The target was an E2 ubiquitin-conjugating enzyme from Spirurina: MSSTNSTSQSALLLKRQLQDLKRSPVEGFSAGLRGDVEDIYKWEVVVLGPPDTPYEGGVFRATLDFPVDYPQRPPKMRFTSKIWHPNIDINGNVCISILHEPGDDRYGYEKPEERWLPVHTVETILLSVISMLADPNYESPANVDAANIPENAS

The starting design was a 66-residue minibinder: DAEEKIREAAKSGAKKAIISADPDDLDSSFVLSKEMLKRAVKNPRALKSLAKVIEEAGDGYVIPVR

Structure prediction before any mutation:
Amino acid sequence: MSSTNSTSQSALLLKRQLQDLKRSPVEGFSAGLRGDVEDIYKWEVVVLGPPDTPYEGGVFRATLDFPVDYPQRPPKMRFTSKIWHPNIDINGNVCISILHEPGDDRYGYEKPEERWLPVHTVETILLSVISMLADPNYESPANVDAANIPENAS
Amino acid sequence: DAEEKIREAAKSGAKKAIISADPDDLDSSFVLSKEMLKRAVKNPRALKSLAKVIEEAGDGYVIPVR
Repeated sequence: MSSTNSTSQSALLLKRQLQDLKRSPVEGFSAGLRGDVEDIYKWEVVVLGPPDTPYEGGVFRATLDFPVDYPQRPPKMRFTSKIWHPNIDINGNVCISILHEPGDDRYGYEKPEERWLPVHTVETILLSVISMLADPNYESPANVDAANIPENAS
Repeated sequence: DAEEKIREAAKSGAKKAIISADPDDLDSSFVLSKEMLKRAVKNPRALKSLAKVIEEAGDGYVIPVR
């Protein structure tokens, strides 16, 4: 398969997944292309903070940047709104296992079946992000200060 | 004025609303579900923030979908 055919297949898949999300949105999320670039590989997501979390009432913006060989590799998700969460680093990068490539040694502590698999879709990514917001992983934080609250304790 | 457009979409009974600077370009549009509209209207902070997102996305077309 030529790289051109692989890129075309990725773009068609992303167009279908975007259309599916517009027809049947994931609760609390809205996705579209970033209008300033009009590139199927560059999406923007608007997130309403889930109820019963510290984020309730918040509206957060994030970007998804897809690799040209999607779905072989995961997108990168980055919040552009300010958000304070153990699994989102200070630059806004979302750091959860579903978005990690299986061969990335930085996350060797993660089970391979929890990492990115090509069967995942944008819908499954967004569902995992909802779960992250409601149930942070304090054991492997991307933002150590958000996982540790000594000033709040004193 | 985008706050009023969001309120109008929520009151219309629409199943969702399309936010677009160009209604002929569905790929660059955002879709707000009925639940997102309800949650935004109930919370003044969320409504203001969502209105800002719409204004930054362009002319702020809010198209209710039945």

The site spanned the target's strands, neighbouring loops and one helix. Binder F30 lay against target S30, E44 and V46, and binder M36 against target G28, F29, S30 and L48. The binder loop at positions 26–29 hydrogen-bonded to target K22 and L33, while the binder's third helix ran past target G57, V59 and R61. All structures and effects on binding described here were computed, not measured.

Binder substitution S28→T was predicted to be tolerated. In the loop, serine had only brushed target K22, L33 and G35, whereas threonine rested against target E38. The new contact brought no clear gain, so the parent, meaning the best design so far, was retained.

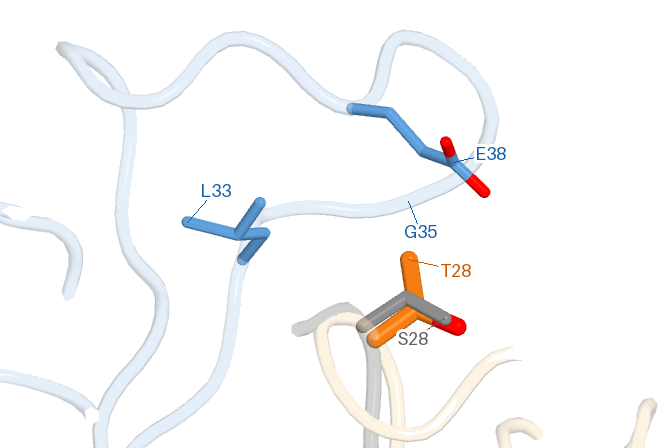
Binder S28→T beside target L33, G35 and E38, with the old side chain gray, the new one orange and target residues blue. Throughout, dashed lines are the polar contacts of just the one model drawn; the description keeps to bonds found in a majority of the models.

The double mutant F30→L, L50→V scored below the parent. F30, on the second strand, had covered target S30, E44 and V46, and L50, in the third helix, had grazed target V46 and V59. Both side chains shrank, but no reliable complex emerged and neither could be blamed alone.

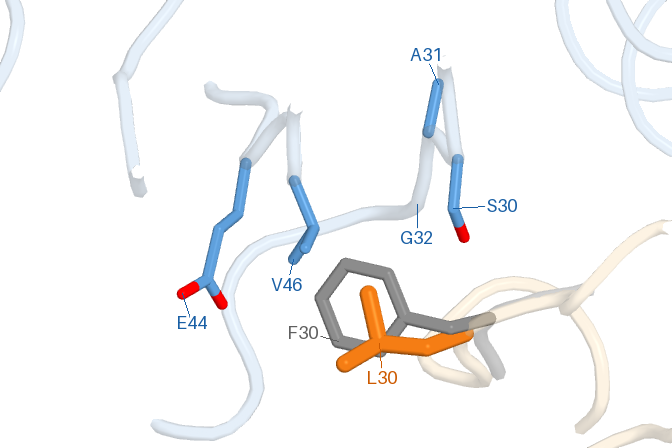
Binder F30→L with target S30, A31, G32, E44 and V46.

With D25→H and D27→K in the loop, predicted affinity was essentially unchanged. Position 25 made no persistent contact in either form. The backbone hydrogen bonds from D27 to target K22 and L33 disappeared, as did that from binder L26 to target K22, suggesting that these bonds were dispensable here.

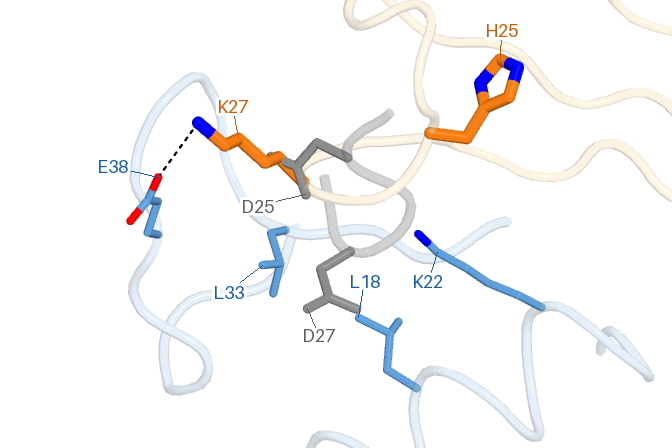
Binder D25→H and D27→K with target L18, K22, L33 and E38.

S28→V was strongly disfavored by the calculation, and the mutant could not be placed with confidence. Valine has nearly the shape of the tolerated threonine but carries a methyl in place of the hydroxyl, so this loop position near target L33 and G35 probably benefited from polarity.

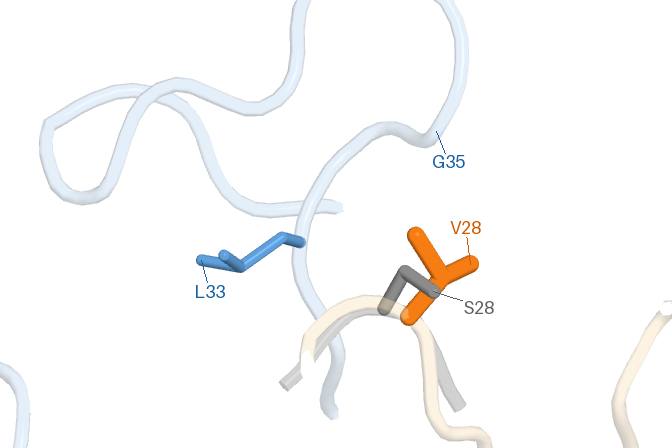
Binder S28→V, superimposed on the parent's pose, near target L33 and G35.

R39→K, in the second helix, lowered predicted affinity. Arginine had lain against target L48 and hydrogen-bonded to the backbone of target L48 and G49. Lysine kept the charge but may have lacked the reach and multiple donors of the guanidinium group; its own contacts were uncertain.

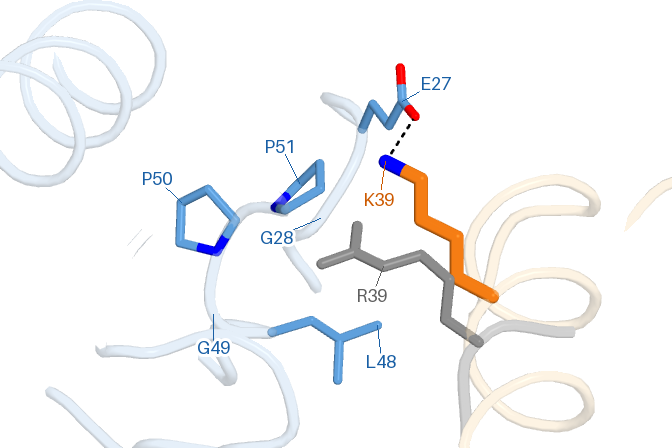
Binder R39→K with target E27, G28 and L48 through P51.

The E35→A mutant scored level with the parent. This second-helix glutamate had pressed against the like-charged target E27. Alanine removed the repulsion along with most of the contact, and the two effects may have cancelled.

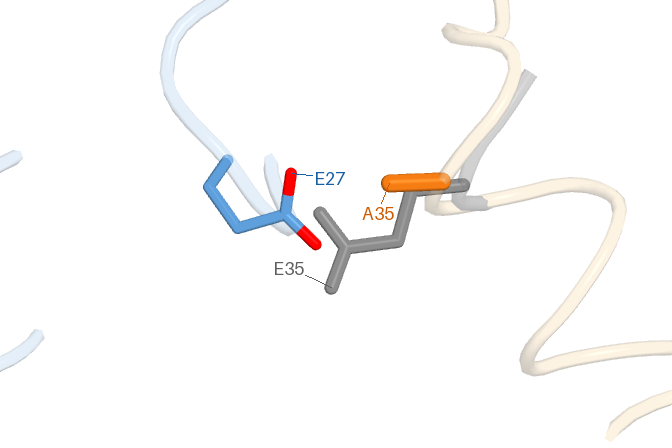
Binder E35→A opposite target E27.

Combining S28→L with L32→S made the design less likely to bind, by the model. Both original residues had touched the target only lightly, L32 at target S30, and the mutant had no dependable binding geometry. Lost polarity in the loop or lost hydrophobic bulk on the second strand could each have contributed.

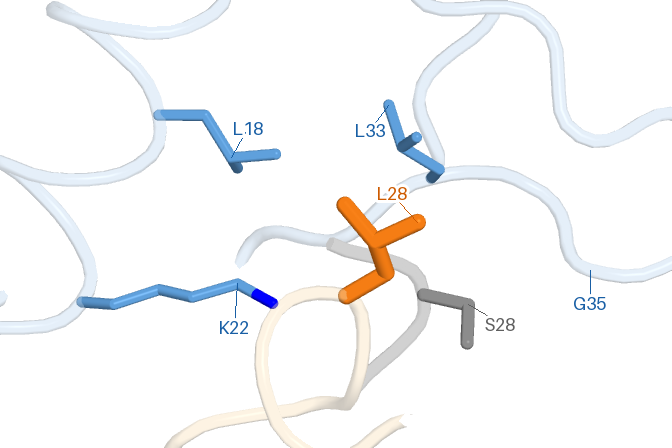
Binder S28→L, superimposed on the parent's pose, with target L18, K22, L33 and G35.

E35→M was neutral in the calculation. Methionine preserved the packing against target E27 without the negative charge, which suggested that the original repulsion had cost little.

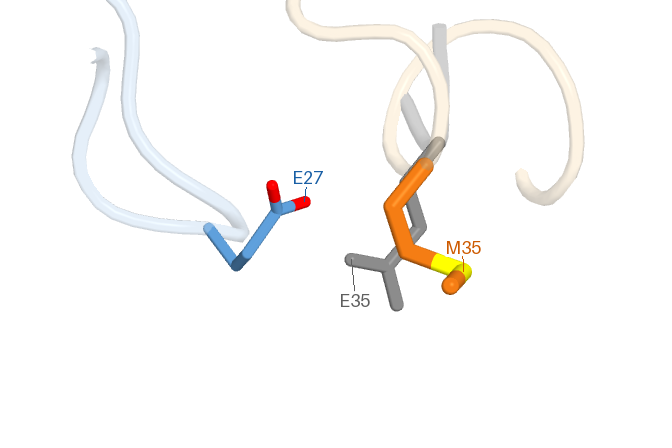
Binder E35→M beside target E27.

L50→P was predicted to be severely damaging. Leucine had made only glancing contact with target V46 and V59, and no credible complex was obtained with proline. Lacking an amide hydrogen, proline probably disrupted the third helix.

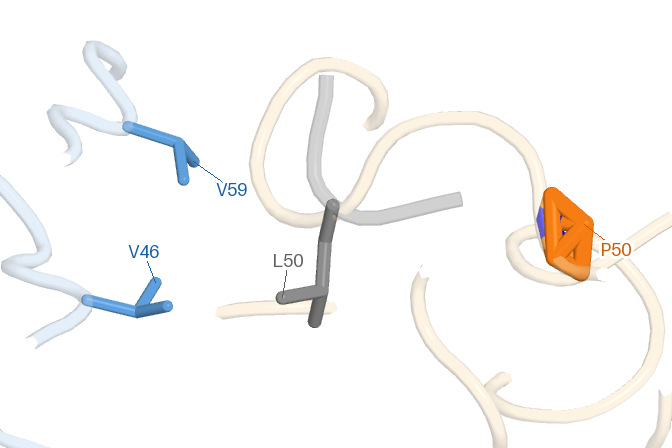
Binder L50→P, superimposed on the parent's pose, near target V46 and V59.

The charge reversal K16→E, on the first strand, left predicted affinity about where it was. A hydrogen bond to the backbone of target K22 gave way to a faint contact, and binder D27 lost its backbone bond to target L33. Neither bond appeared essential, and the starting design remained the parent.

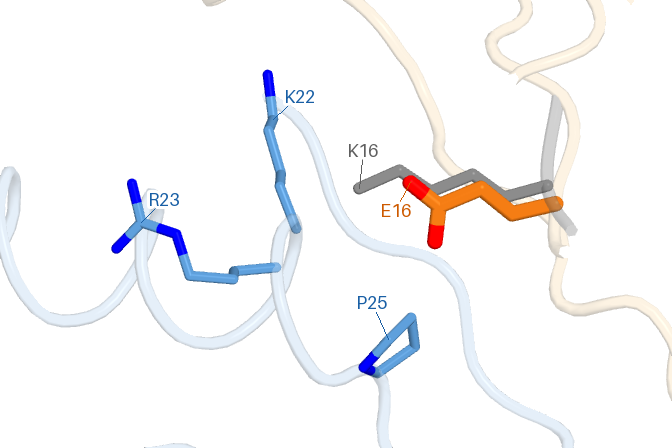
Binder K16→E with target K22, R23 and P25.

S49→G, in the third helix, scored above the parent and was carried forward. Contact between this position and target V59 dwindled, but binder R45 now packed against target G58, and binder V53 against target V46. Although glycine usually destabilizes helices, removing the side chain may have let this one settle more snugly on the target.

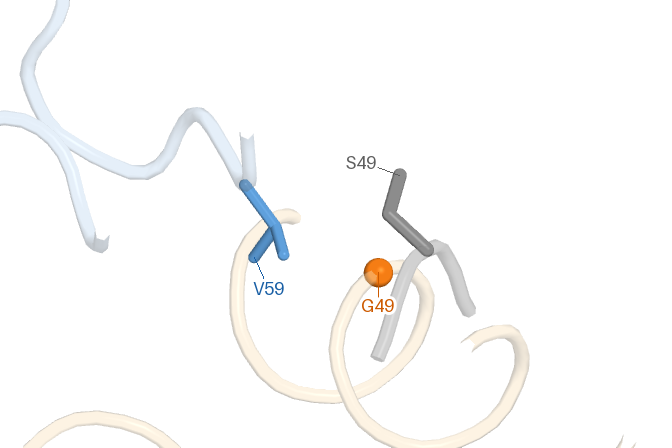
Binder S49→G next to target V59.

Adding K11→A and L26→Y gave higher predicted affinity, and this mutant became the parent. Position 11, in the first helix, had no lasting target contact before or after. Y26 kept the loop's backbone hydrogen bond to target K22 and added packing against target Q19 and K22, while binder D27 gained contact with target L18. An aromatic ring suits the aliphatic stems of glutamine and lysine, but neither substitution was tested alone.

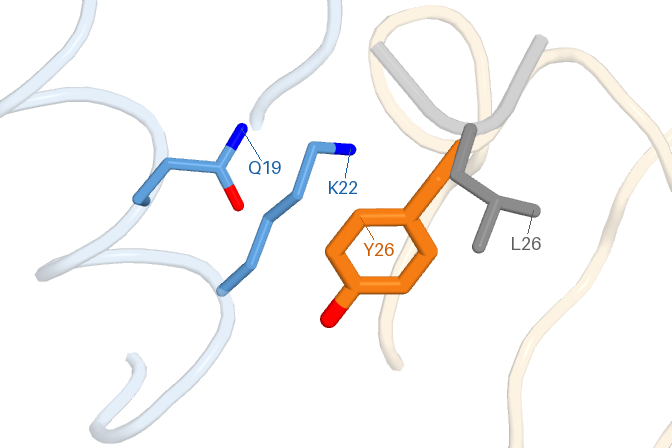
Binder L26→Y with target Q19 and K22.

A57→M, in the third helix, was predicted to be advantageous and joined the parent. Neither residue touched the target consistently, so direct contacts did not explain the gain. Elsewhere, binder L50 met target L48, binder V53 moved from target V46 to R61, and binder S33 lost its packing on target P25, perhaps reflecting a small repositioning.

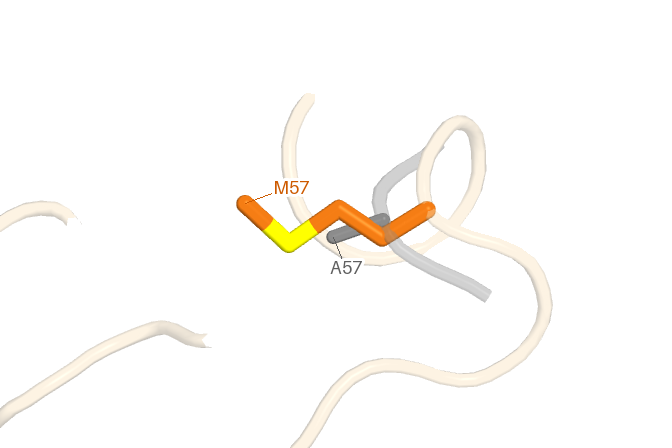
Binder A57→M, with no target residue close enough to be drawn.

The F30→V mutant scored far below this parent. The ring had spread across target S30, A31, E44 and V46, whereas valine scarcely reached target K22, S30 and V46. Binder L50 also lost contact with target L48. The short, branched side chain apparently left the patch underfilled, and renewed packing by binder S33 and V53 did not compensate.

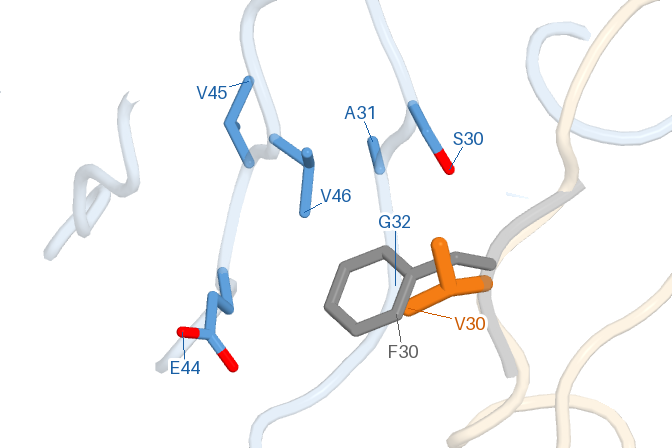
Binder F30→V over target S30 through G32 and E44 through V46.

F30→L alone was predicted to be tolerated, though it did not displace the parent. Leucine retained packing on target S30 and A31, suggesting that reach mattered more than aromaticity. Binder L50 lost target L48, but binder V53 gained target V46 and binder D27 formed a salt bridge with target K15. The result cast suspicion on L50→V in the earlier pairing, although the parents differed.

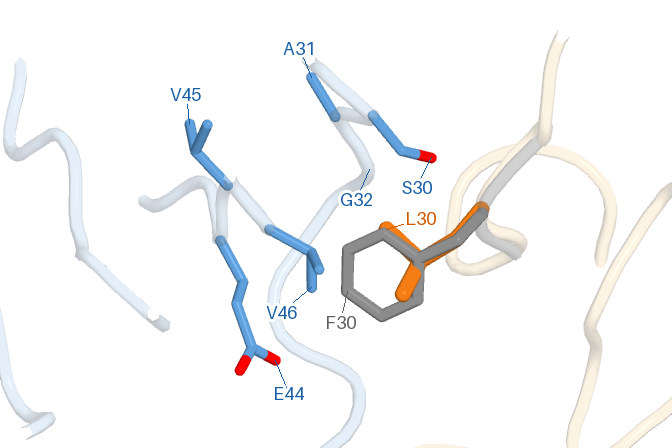
Binder F30→L over target S30 through G32 and E44 through V46.

Together, S28→W and L50→I gave much lower predicted affinity. Tryptophan extended over target L33, R34, G35, V37 and E38, but binder Y26 and D27 lost their packing on target K22 and L33, respectively. Isoleucine kept target L48 and relinquished target V59. The large ring may have displaced its loop neighbours, though the two substitutions' effects could not be separated.

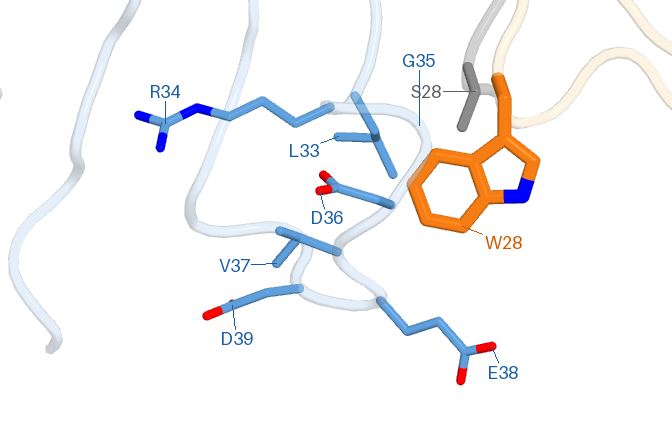
Binder S28→W alongside target L33 through D39.

D27→Y was disfavored by the calculation. Tyrosine kept the contacts with target L18 and L33, added packing on target K15 and Q19, and hydrogen-bonded to the latter. The backbone bond to target K22 was lost, but that loss had been tolerated in the lysine mutant. The cost may instead have arisen in the third helix, where binder R45 and L50 parted from target G58 and L48, respectively.

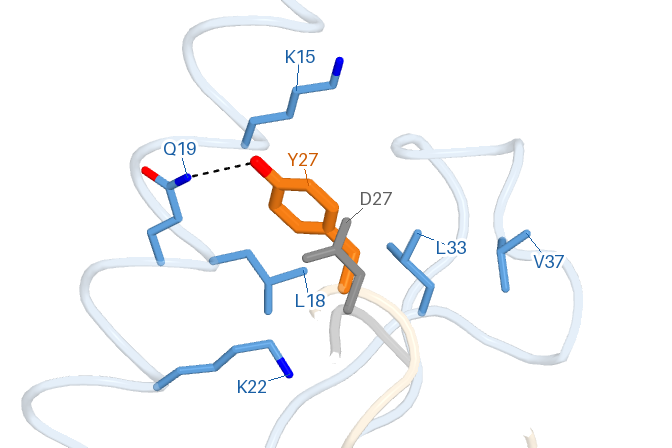
Binder D27→Y with target K15, L18, Q19, K22 and L33.

With L50→M, the design was less likely to bind, by the model. Methionine retained target L48 and V59 and added target V46. Binder F30 and V53 also gained contacts, while binder R45 lost target G58. The contacts offered no clear explanation, although immobilizing a more flexible side chain may have carried a penalty.

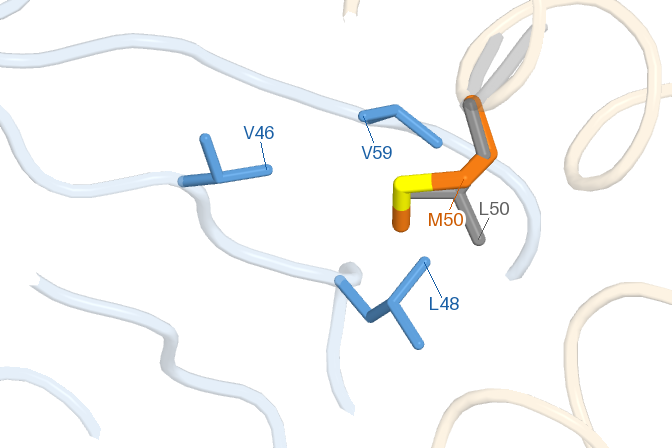
Binder L50→M among target V46, L48 and V59.

The best design carried K11→A, L26→Y, S49→G and A57→M, had a confidently modelled interface, and scored far above the start: DAEEKIREAAASGAKKAIISADPDDYDSSFVLSKEMLKRAVKNPRALKGLAKVIEEMGDGYVIPVR

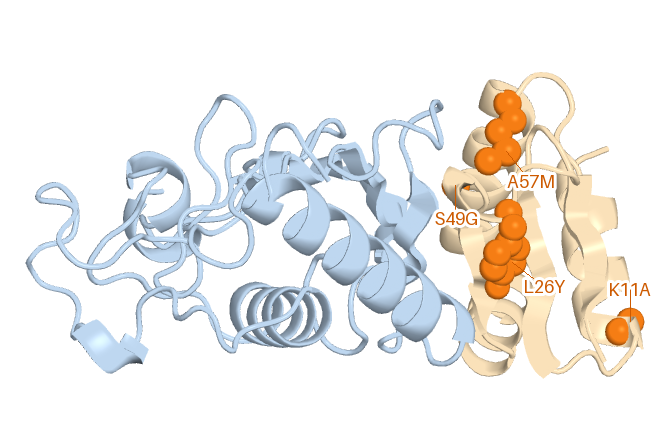
The final complex, with the target pale blue, the binder pale orange and the side chains that differ from the start as orange spheres.

Against this target, the predictions favored a binder that covered the strands with well-fitted hydrophobic side chains: phenylalanine or leucine at position 30, and leucine at 50 against target L48 and V59. Arginine was preferred to lysine at 39, facing the target backbone at G49. Binder M36, the backbone bond from binder A46 to target G57 and the salt bridge from binder E56 to target R61 were present in both the starting and final interfaces, but those binder residues were never varied. Gains came with glycine at 49, methionine at 57, and tyrosine at 26 paired with alanine at 11, whereas charge at 16 and 35 mattered little.

Position 28 was best kept small and polar, as serine or threonine. The calculations argued against valine at 28 or 30, tyrosine at 27, and proline or methionine at 50, and they did not reward a side chain merely for touching more of the target.